The target is N-acetylglutamate synthase from Posidoniimonas polymericola, possibly just one domain of it. The site spans helices, strands and adjoining loops, where hydrophobic patches lie among charged side chains.

Target sequence: MRETGPVTANRGGPTGDPDGDLPGNKNPTAGKPSTPFSAMLTFHVNEPAHLDAFIALNEAWITEYFELEEGDRRLAADPGAIARSGGVVISAIEDGEVVGVGAVVPLEDGVCDFIRFAVDPSRRSQGIGRQIINLAIEHARAMGGKQLTLYTNTKLEAAQSLYKSLGFVVTHRGPHHEYRRPDLVMSLDL

The binder is a nanobody of 121 residues, starting from this sequence: QVQLQESGGGLVQPGGSLRLSCAASGRIFRRSDMSWFRQAPGKEREFVAVADGLIGKTFYADSVQGRFTVSRDDAKNTVYLQMNSLKPEDTAVYYCAISRSLDPFSAFDYWGQGTQVTVSS

Computed backbone of the complex, before any changes:
């Protein structure tokens, strides 16, 4: 799973802060601003109404960089399977739309996988991806997880930078990367 | 690590049947996908069947639907491929593969060495 977080191709030089937190002018002081309530970012877990967007956001970056594969089609046909297996699908909502998603699947022996991470490209650099990953970490801990792992590709540089900033470390580079998409495994001790 | 050992390949006449087995040594997560692929000479490796670990169902390539059945025995860490009504175009080296993750990268963590299936008239 990948966040299609900020593509930093346009930010070559030493970028000060890629975390995409709030812009510098986030301080409406008082009164009754009509915009803060409609722009409020909320997060949801295992909401069935968000599953179509969960699939669509992920297929967008997959088809931008790669091709859909059989596993993608099986998940798209039954995205509720993640929750039924004891996993969680996290969705971020802004202005009534799903703008970011990610999933945690518990395996065995304290291993959890973080998969299917995507942020709407128009909303990158606003900290949505970081917040989704932090929630994923919290859920993995609540599941009794000892390690949160993910697969990624060296082509997805912004996502790698985000994972590293949150403490993920590379644990494997694939010496036999016949696979079309992943060439890195990263993990976080919980 | 997991090592995979395929068996059950061989020479068979058209219309015949074979049953492939793939035994895994080592730990397999139950949510892993257990898959079969094949590669004919001069062609790219292609998907055949999967026992999907998350969804809990089996899925097949169109070319084998209705003729092949994949199954798994988690207690034995073994995946099987029952191949019926075999045709010459089923001739290939058959590989089993296991992926522990529903990663959109479709990375297969482990692959077997392959077993030859030859369907000749």
């Amino acid at each position: 799973m990948r966040e299609t977080g900020p593509v930093t191709a346009n930010r070559g030089g030493p970028t000060g802060d890629p975390d995409g937190d709030l812009p510098g002018n986030k301080n409406p002081t008082a009164g009754k601003p009509s915009t803060p309530f409609s722009a409020m970012l909320t997060f949801h877990v295992n909401e069935p109404a968000h599953l179509d967007a969960f699939i669509a956001l992920n297929e967008a970056w997959i088809t931008e960089y790669f091709e859909l594969e059989e596993g993608d089609r099986r998940l798209a046909a039954d995205p509720g399977a993640i929750a039924r297996s004891g996993g969680v699908v996290i969705s971020a909502i802004e202005d009534g739309e799903v703008v970011g998603v990610g999933a945690v699947v518990p395996l065995e022996d304290g291993v959890c996988d973080f998969i299917r991470f995507a942020v709407d490209p128009s909303r990158r650099s606003q900290g949505i991806g970081r917040q989704i990953i932090n929630l994923a970490i919290e859920h993995a801990r609540a599941m009794g997880g000892k390690q949160l792992t993910l697969y990624t590709n060296t082509k997805l540089e912004a996502a790698q930078s985000l994972y590293k900033s949150l403490g993920f470390v590379v644990t494997h580079r694939g010496p036999h990367h016949e696979y079309r998409r992943p060439d890195l495994v990263m993990s976080l001790d919980l | 690590q997991v090592q995979l050992q395929e068996s059950g390949g061989g020479l068979v006449q058209p219309g015949g049947s074979l049953r492939l087995s793939c035994a895994a040594s080592g730990r397999i997560f139950r949510r892993s996908d257990m898959s079969w692929f094949r590669q004919a000479p001069g062609k790219e490796r292609e998907f055949v069947a999967v026992a999907d670990g998350l969804i809990g169902k089996t899925f097949y390539a169109d070319s084998v639907q209705g003729r092949f059945t994949v199954s798994r025995d988690d207690a034995k860490n073994t995946v099987y491929l029952q191949m019926n009504s075999l045709k010459p175009e089923d001739t290939a080296v058959y590989y089993c593969a296991i992926s522990r993750s529903l990663d959109p990268f479709s990375a297969f963590d482990y692959w077997g060495q392959g077993t030859q299936v030859t369907v000749s008239s």

All structures and binding effects described here are computed, not measured. Numbering runs sequentially along each chain and follows no antibody scheme. Each candidate is made from the template, the best design so far, which at first is the starting nanobody.

Grafting V50L/D103S onto the template is predicted to loosen its grip on the target greatly. In CDR2, V50 rests against target R74. In CDR3, D103 forms a salt bridge with target R2, hydrogen-bonds to the M1 backbone and lies against Y151. Serine gives up the charge and leucine adds bulk, but the candidate cannot be placed reliably on the target, so either could be responsible.

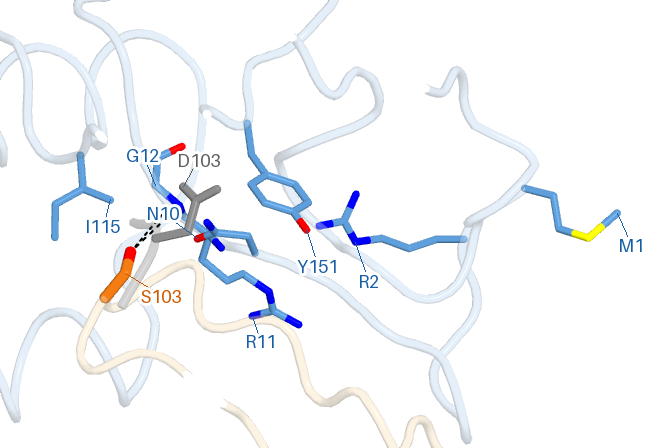
D103S near target M1, R2 and Y151, with the old side chain gray, the new one orange and target residues blue. Here and below, any dashes link polar atoms that lie close in one sampled model; the text counts only contacts that most of the models share.

Within the binder, the F29L/F59T/R100L/D103N change sharply decreases predicted affinity. In the template, F29 covers target L107, E108 and V111, F59 leans on target R74, and R100 pairs with target D113. The mutations remove two aromatic rings and both CDR3 charges that form salt bridges. No dependable pose emerges, and the individual costs cannot be separated.

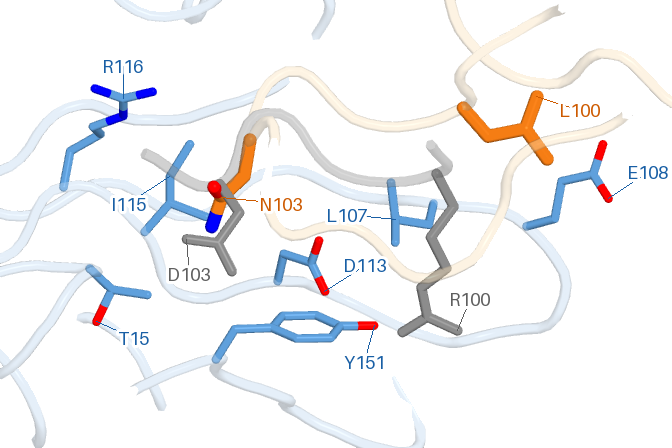
D103N and R100L, with target L107, D113, R116 and Y151.

From what the model says, R27Y/R31S/I55P/F59Y likely diminishes binding severely. CDR1 gives up two arginines: R27, which pairs with target D109, and R31, which hydrogen-bonds to the backbone of target S85 and P106. Binder I55 and F59 both touch target R74, and proline might distort their loop. Without a trustworthy pose, these explanations remain tentative.

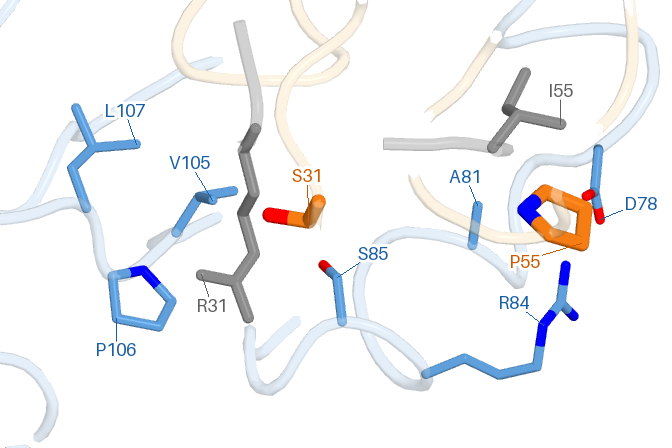
R31S and I55P, with target D78, S85 and P106.

The predicted effect of V50L/S106K on binding is strongly negative. Binder S106 has no stable target contact to lose, and the new complex is too uncertain to interpret. Both candidates containing V50L fare badly, which hints that space beside target R74 is tight, although neither tests that mutation alone.

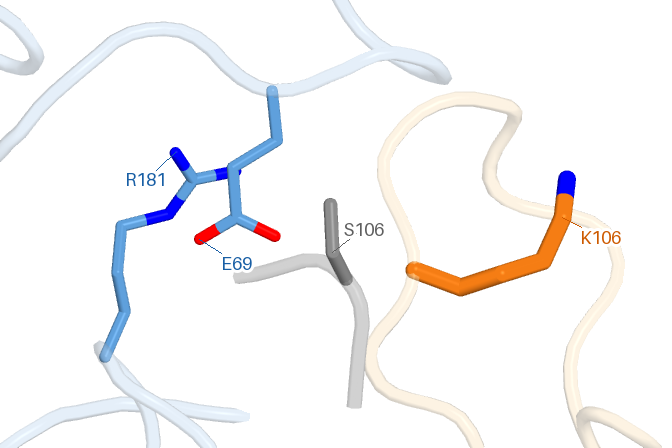
S106K laid onto the template's pose, beside target E69 and R181.

Grafting F59D/S106Q/F108L/Y110F onto the template greatly weakens its modelled grip. Of these binder residues, only F59 touches the target steadily in the template. Aspartate might seem a good partner for target R74, but it sacrifices the broad ring against which an arginine can lie. The CDR3 mutations could also alter the loop's shape, and no reliable pose settles the matter.

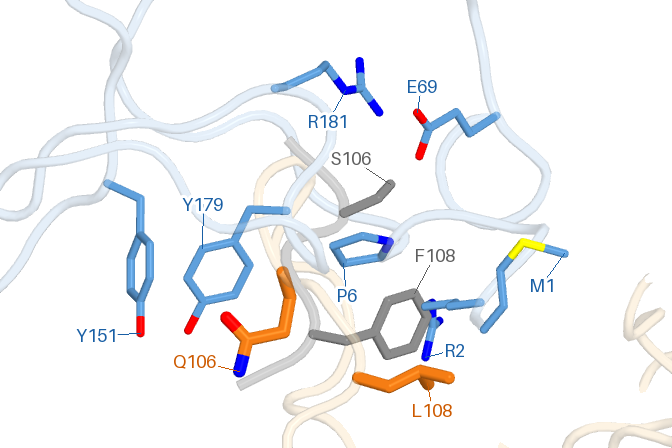
F108L and S106Q, with target E69, Y151, Y179 and R181.

The F29L/L54D/R100L/S106N change greatly decreases the binder's expected affinity. Binder L54 sits against target I82 and S85, a largely nonpolar contact that probably suits aspartate poorly. R100L again removes the salt bridge to target D113 and a hydrogen bond to T149. Because it again comes with F29L, and the pose is uncertain, its own share is unknown.

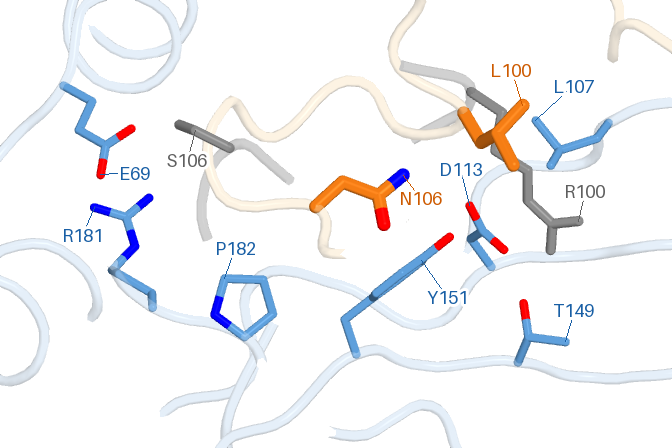
S106N and R100L laid onto the template's pose, with target E69, D113, T149 and Y151.

According to the model, A107K likely has little effect on binding, and the template stays as it is. The CDR3 alanine touches target Y151 and P182, whereas lysine reaches target E69 and comes close to the like charge of R180. The new contact may roughly offset the lost packing and the repulsion.

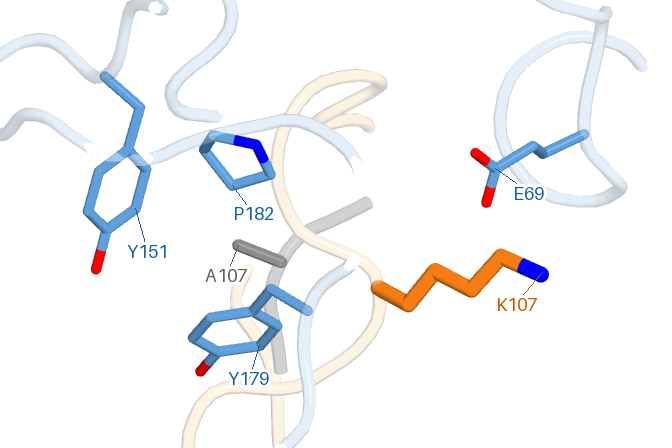
A107K among target E69, Y151, Y179 and P182.

The computed effect of V50Y/L102Q/F105S/F108Y on binding is strongly negative. In the template, L102 hydrogen-bonds through its backbone to target R116, and F105 touches target R2, W61, Y151, R181 and P182. Serine is too small to cover that surface, and tyrosine at binder position 50 may crowd target R74. The candidate's placement is too doubtful to show which mutation matters most.

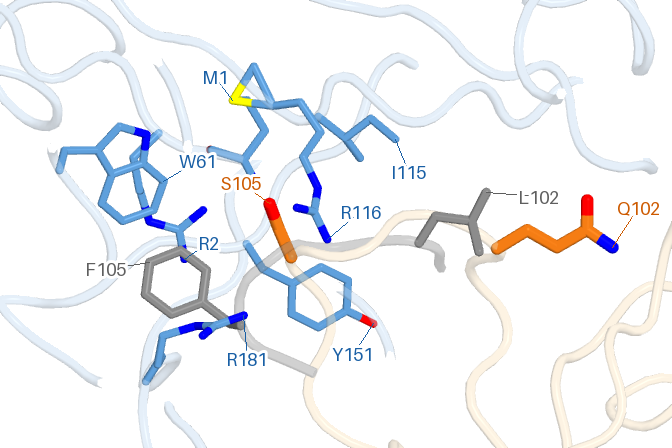
F105S and L102Q laid onto the template's pose, with target R2, W61, R116, Y151 and R181.

Grafting D52E onto the template loosens its predicted grip. In CDR2, D52 forms a salt bridge with target R74, as does D33 from CDR1. Glutamate keeps the charge and adds just one methylene group, yet the candidate has no convincing pose. This suggests that the pairing depends on side-chain length as well as charge.

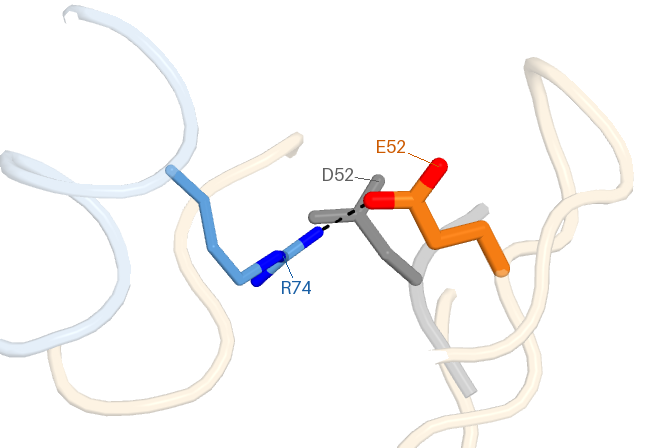
D52E beside target R74.

Within the binder, the L102F/F105P change greatly increases predicted affinity, and this candidate becomes the template. Where L102 bonds to target R116, F102 nestles against target L75 and I115 and bonds backbone to backbone with D72. Binder P105 gives up the broad packing of F105 and keeps no lasting contact.

The pose shifts as well: binder D103 gains a salt bridge to target R116, P104 meets target E69 and R100 meets target R2, while A107 leaves target Y151. Plausibly the ring at 102 fills a hydrophobic patch while proline reshapes CDR3, though neither mutation can be credited alone.

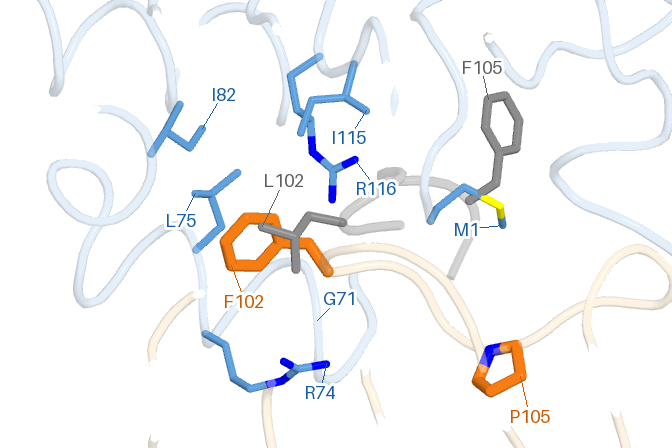
L102F and F105P, with target L75, I82, I115 and R116.

From what the model says, S101R likely diminishes binding a great deal relative to the new template. The CDR3 serine only grazes target M1 and R2, and arginine merely brushes M1. As the pose shifts, binder R100 loses its packing against target R2 and L107, and binder L54 leaves target S85. A bulky residue here seems to disturb other contacts while adding little itself.

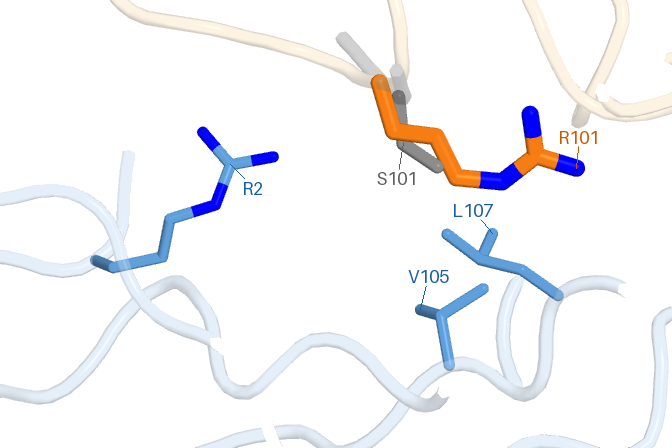
S101R, with target R2, V105 and L107.

The modelled effect of S99N/F108E on binding is strongly negative. Although F108 has no steady contact in the starting design, in the current template it lies against target Y151, H172 to G174 and P182 to V185. Glutamate keeps none of this, and N99 gains only a glancing touch on target H177. The binder shifts, losing hydrogen bonds from R100 to target T149 and from D103 to target M1. Loss of the ring is the likeliest cause, though it is not isolated.

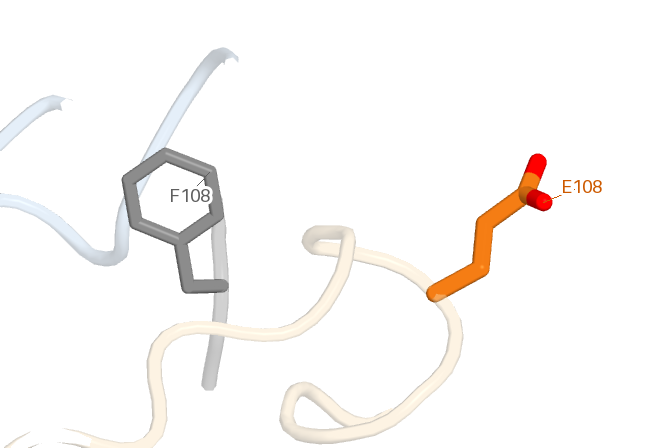
F108E, with the old binder laid onto the new pose and no target residue near enough to draw.

Grafting L54A/D109L onto the template is expected to loosen its grip severely. Alanine scarcely reaches target S85 and loses I82, while binder position 109 only skims target Y151 with either side chain. In the shifted pose, binder F102 gains target A81 and V105, but I55 leaves target R74, F108 leaves target R173, and D103 loses its salt bridge to target R116. The shorter side chain at 54 may deprive CDR2 of support.

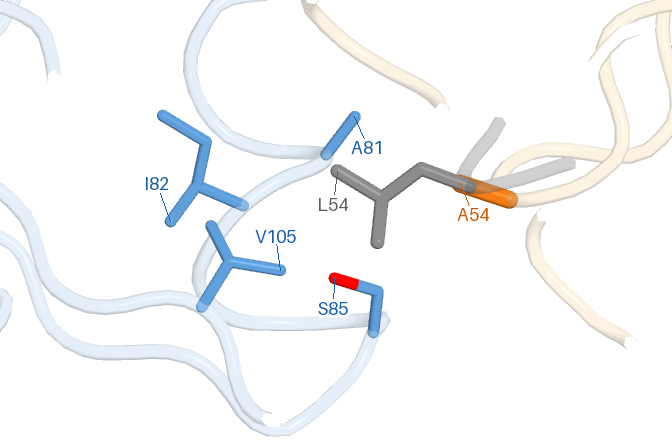
L54A, with target A81, I82, S85 and V105.

Within the binder, the L54I change increases computed affinity, and the mutation is carried forward. Isoleucine touches target A81 and S85 where leucine touches I82 and S85, and binder R31 stops resting on S85. This exchange does not clearly explain the gain, but a side chain that branches nearer the backbone may fit the target helix better.

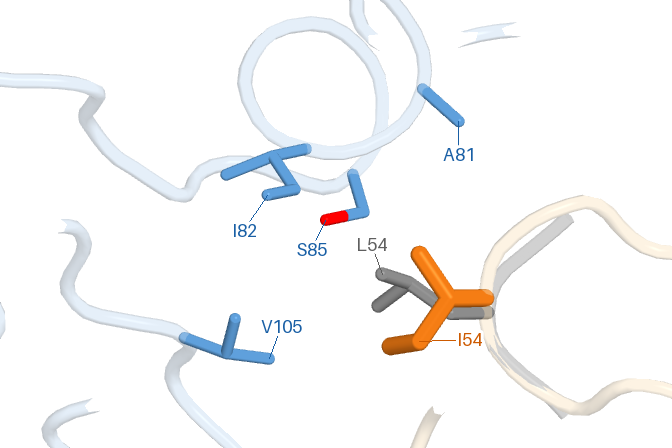
L54I, with target A81, I82, S85 and V105.

According to the model, R31T/S101G/D103Q/P105R likely enhances binding, and all four mutations are kept. T31 retains contact with target L107 but gives up arginine's hydrogen bonds to the target backbone. Q103 trades the salt bridge with target R116 for packing against Y151. R105 bonds to target E69 through its backbone, something proline, lacking an amide hydrogen, cannot do as a donor. Binder position 101 has no steady contact before or after, though glycine may give the loop freedom.

The pose moves again, bringing binder F102 against target I115 and P104 against target P182. Meanwhile I54 leaves target A81 and S85, and R100 loses its bond to target T149. The gain belongs to the four mutations as a set.

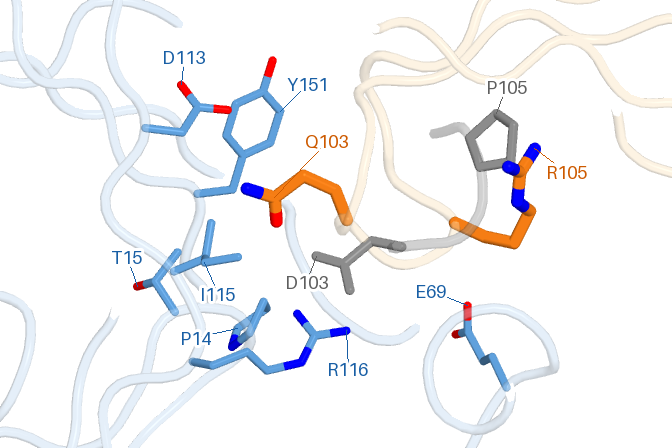
D103Q and P105R, with target E69, I115, R116 and Y151.

This candidate is the best design overall. It carries R31T/L54I/S101G/L102F/D103Q/F105R and is predicted to bind far better than the starting nanobody, with a confidently modelled interface.

Final sequence: QVQLQESGGGLVQPGGSLRLSCAASGRIFRTSDMSWFRQAPGKEREFVAVADGIIGKTFYADSVQGRFTVSRDDAKNTVYLQMNSLKPEDTAVYYCAISRGFQPRSAFDYWGQGTQVTVSS

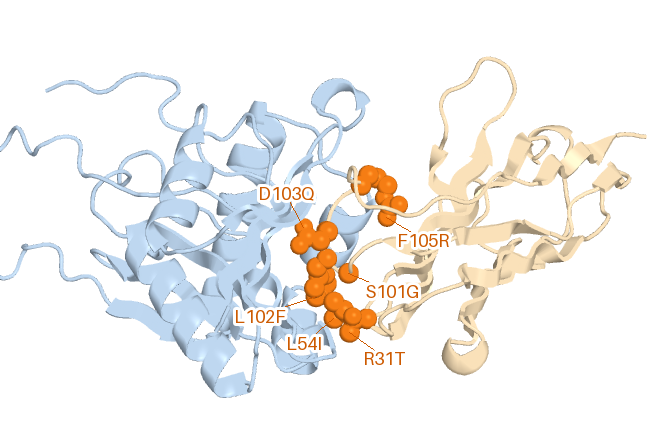
The whole final complex, with the target pale blue, the binder pale orange and side chains that differ from the start as orange spheres.

Against this target, the predictions favor two aromatic anchors in CDR3: F102 on the hydrophobic patch of target L75, I82, V105 and I115, and F108 on the surface around target Y151, H172 and V185. They also favor matched charges, with binder R100 at target D113, R27 at target E108 and D109, and the short acids D33 and D52 at target R74. Binder V50, I55 and F59 surround that same arginine with nonpolar side chains, while F29 covers target L107 and V111.

Elsewhere in the binder, isoleucine fares best of the residues tried at 54, a small residue suits 101, and 103 and 105 can change in the company of suitable neighboring mutations. The predictions argue against lengthening D52 or placing arginine at 101. Less certainly, because the evidence comes from combined mutations, they also disfavor enlarging V50, removing the charge at 100, shrinking 54, or putting an acid at 54, 59 or 108.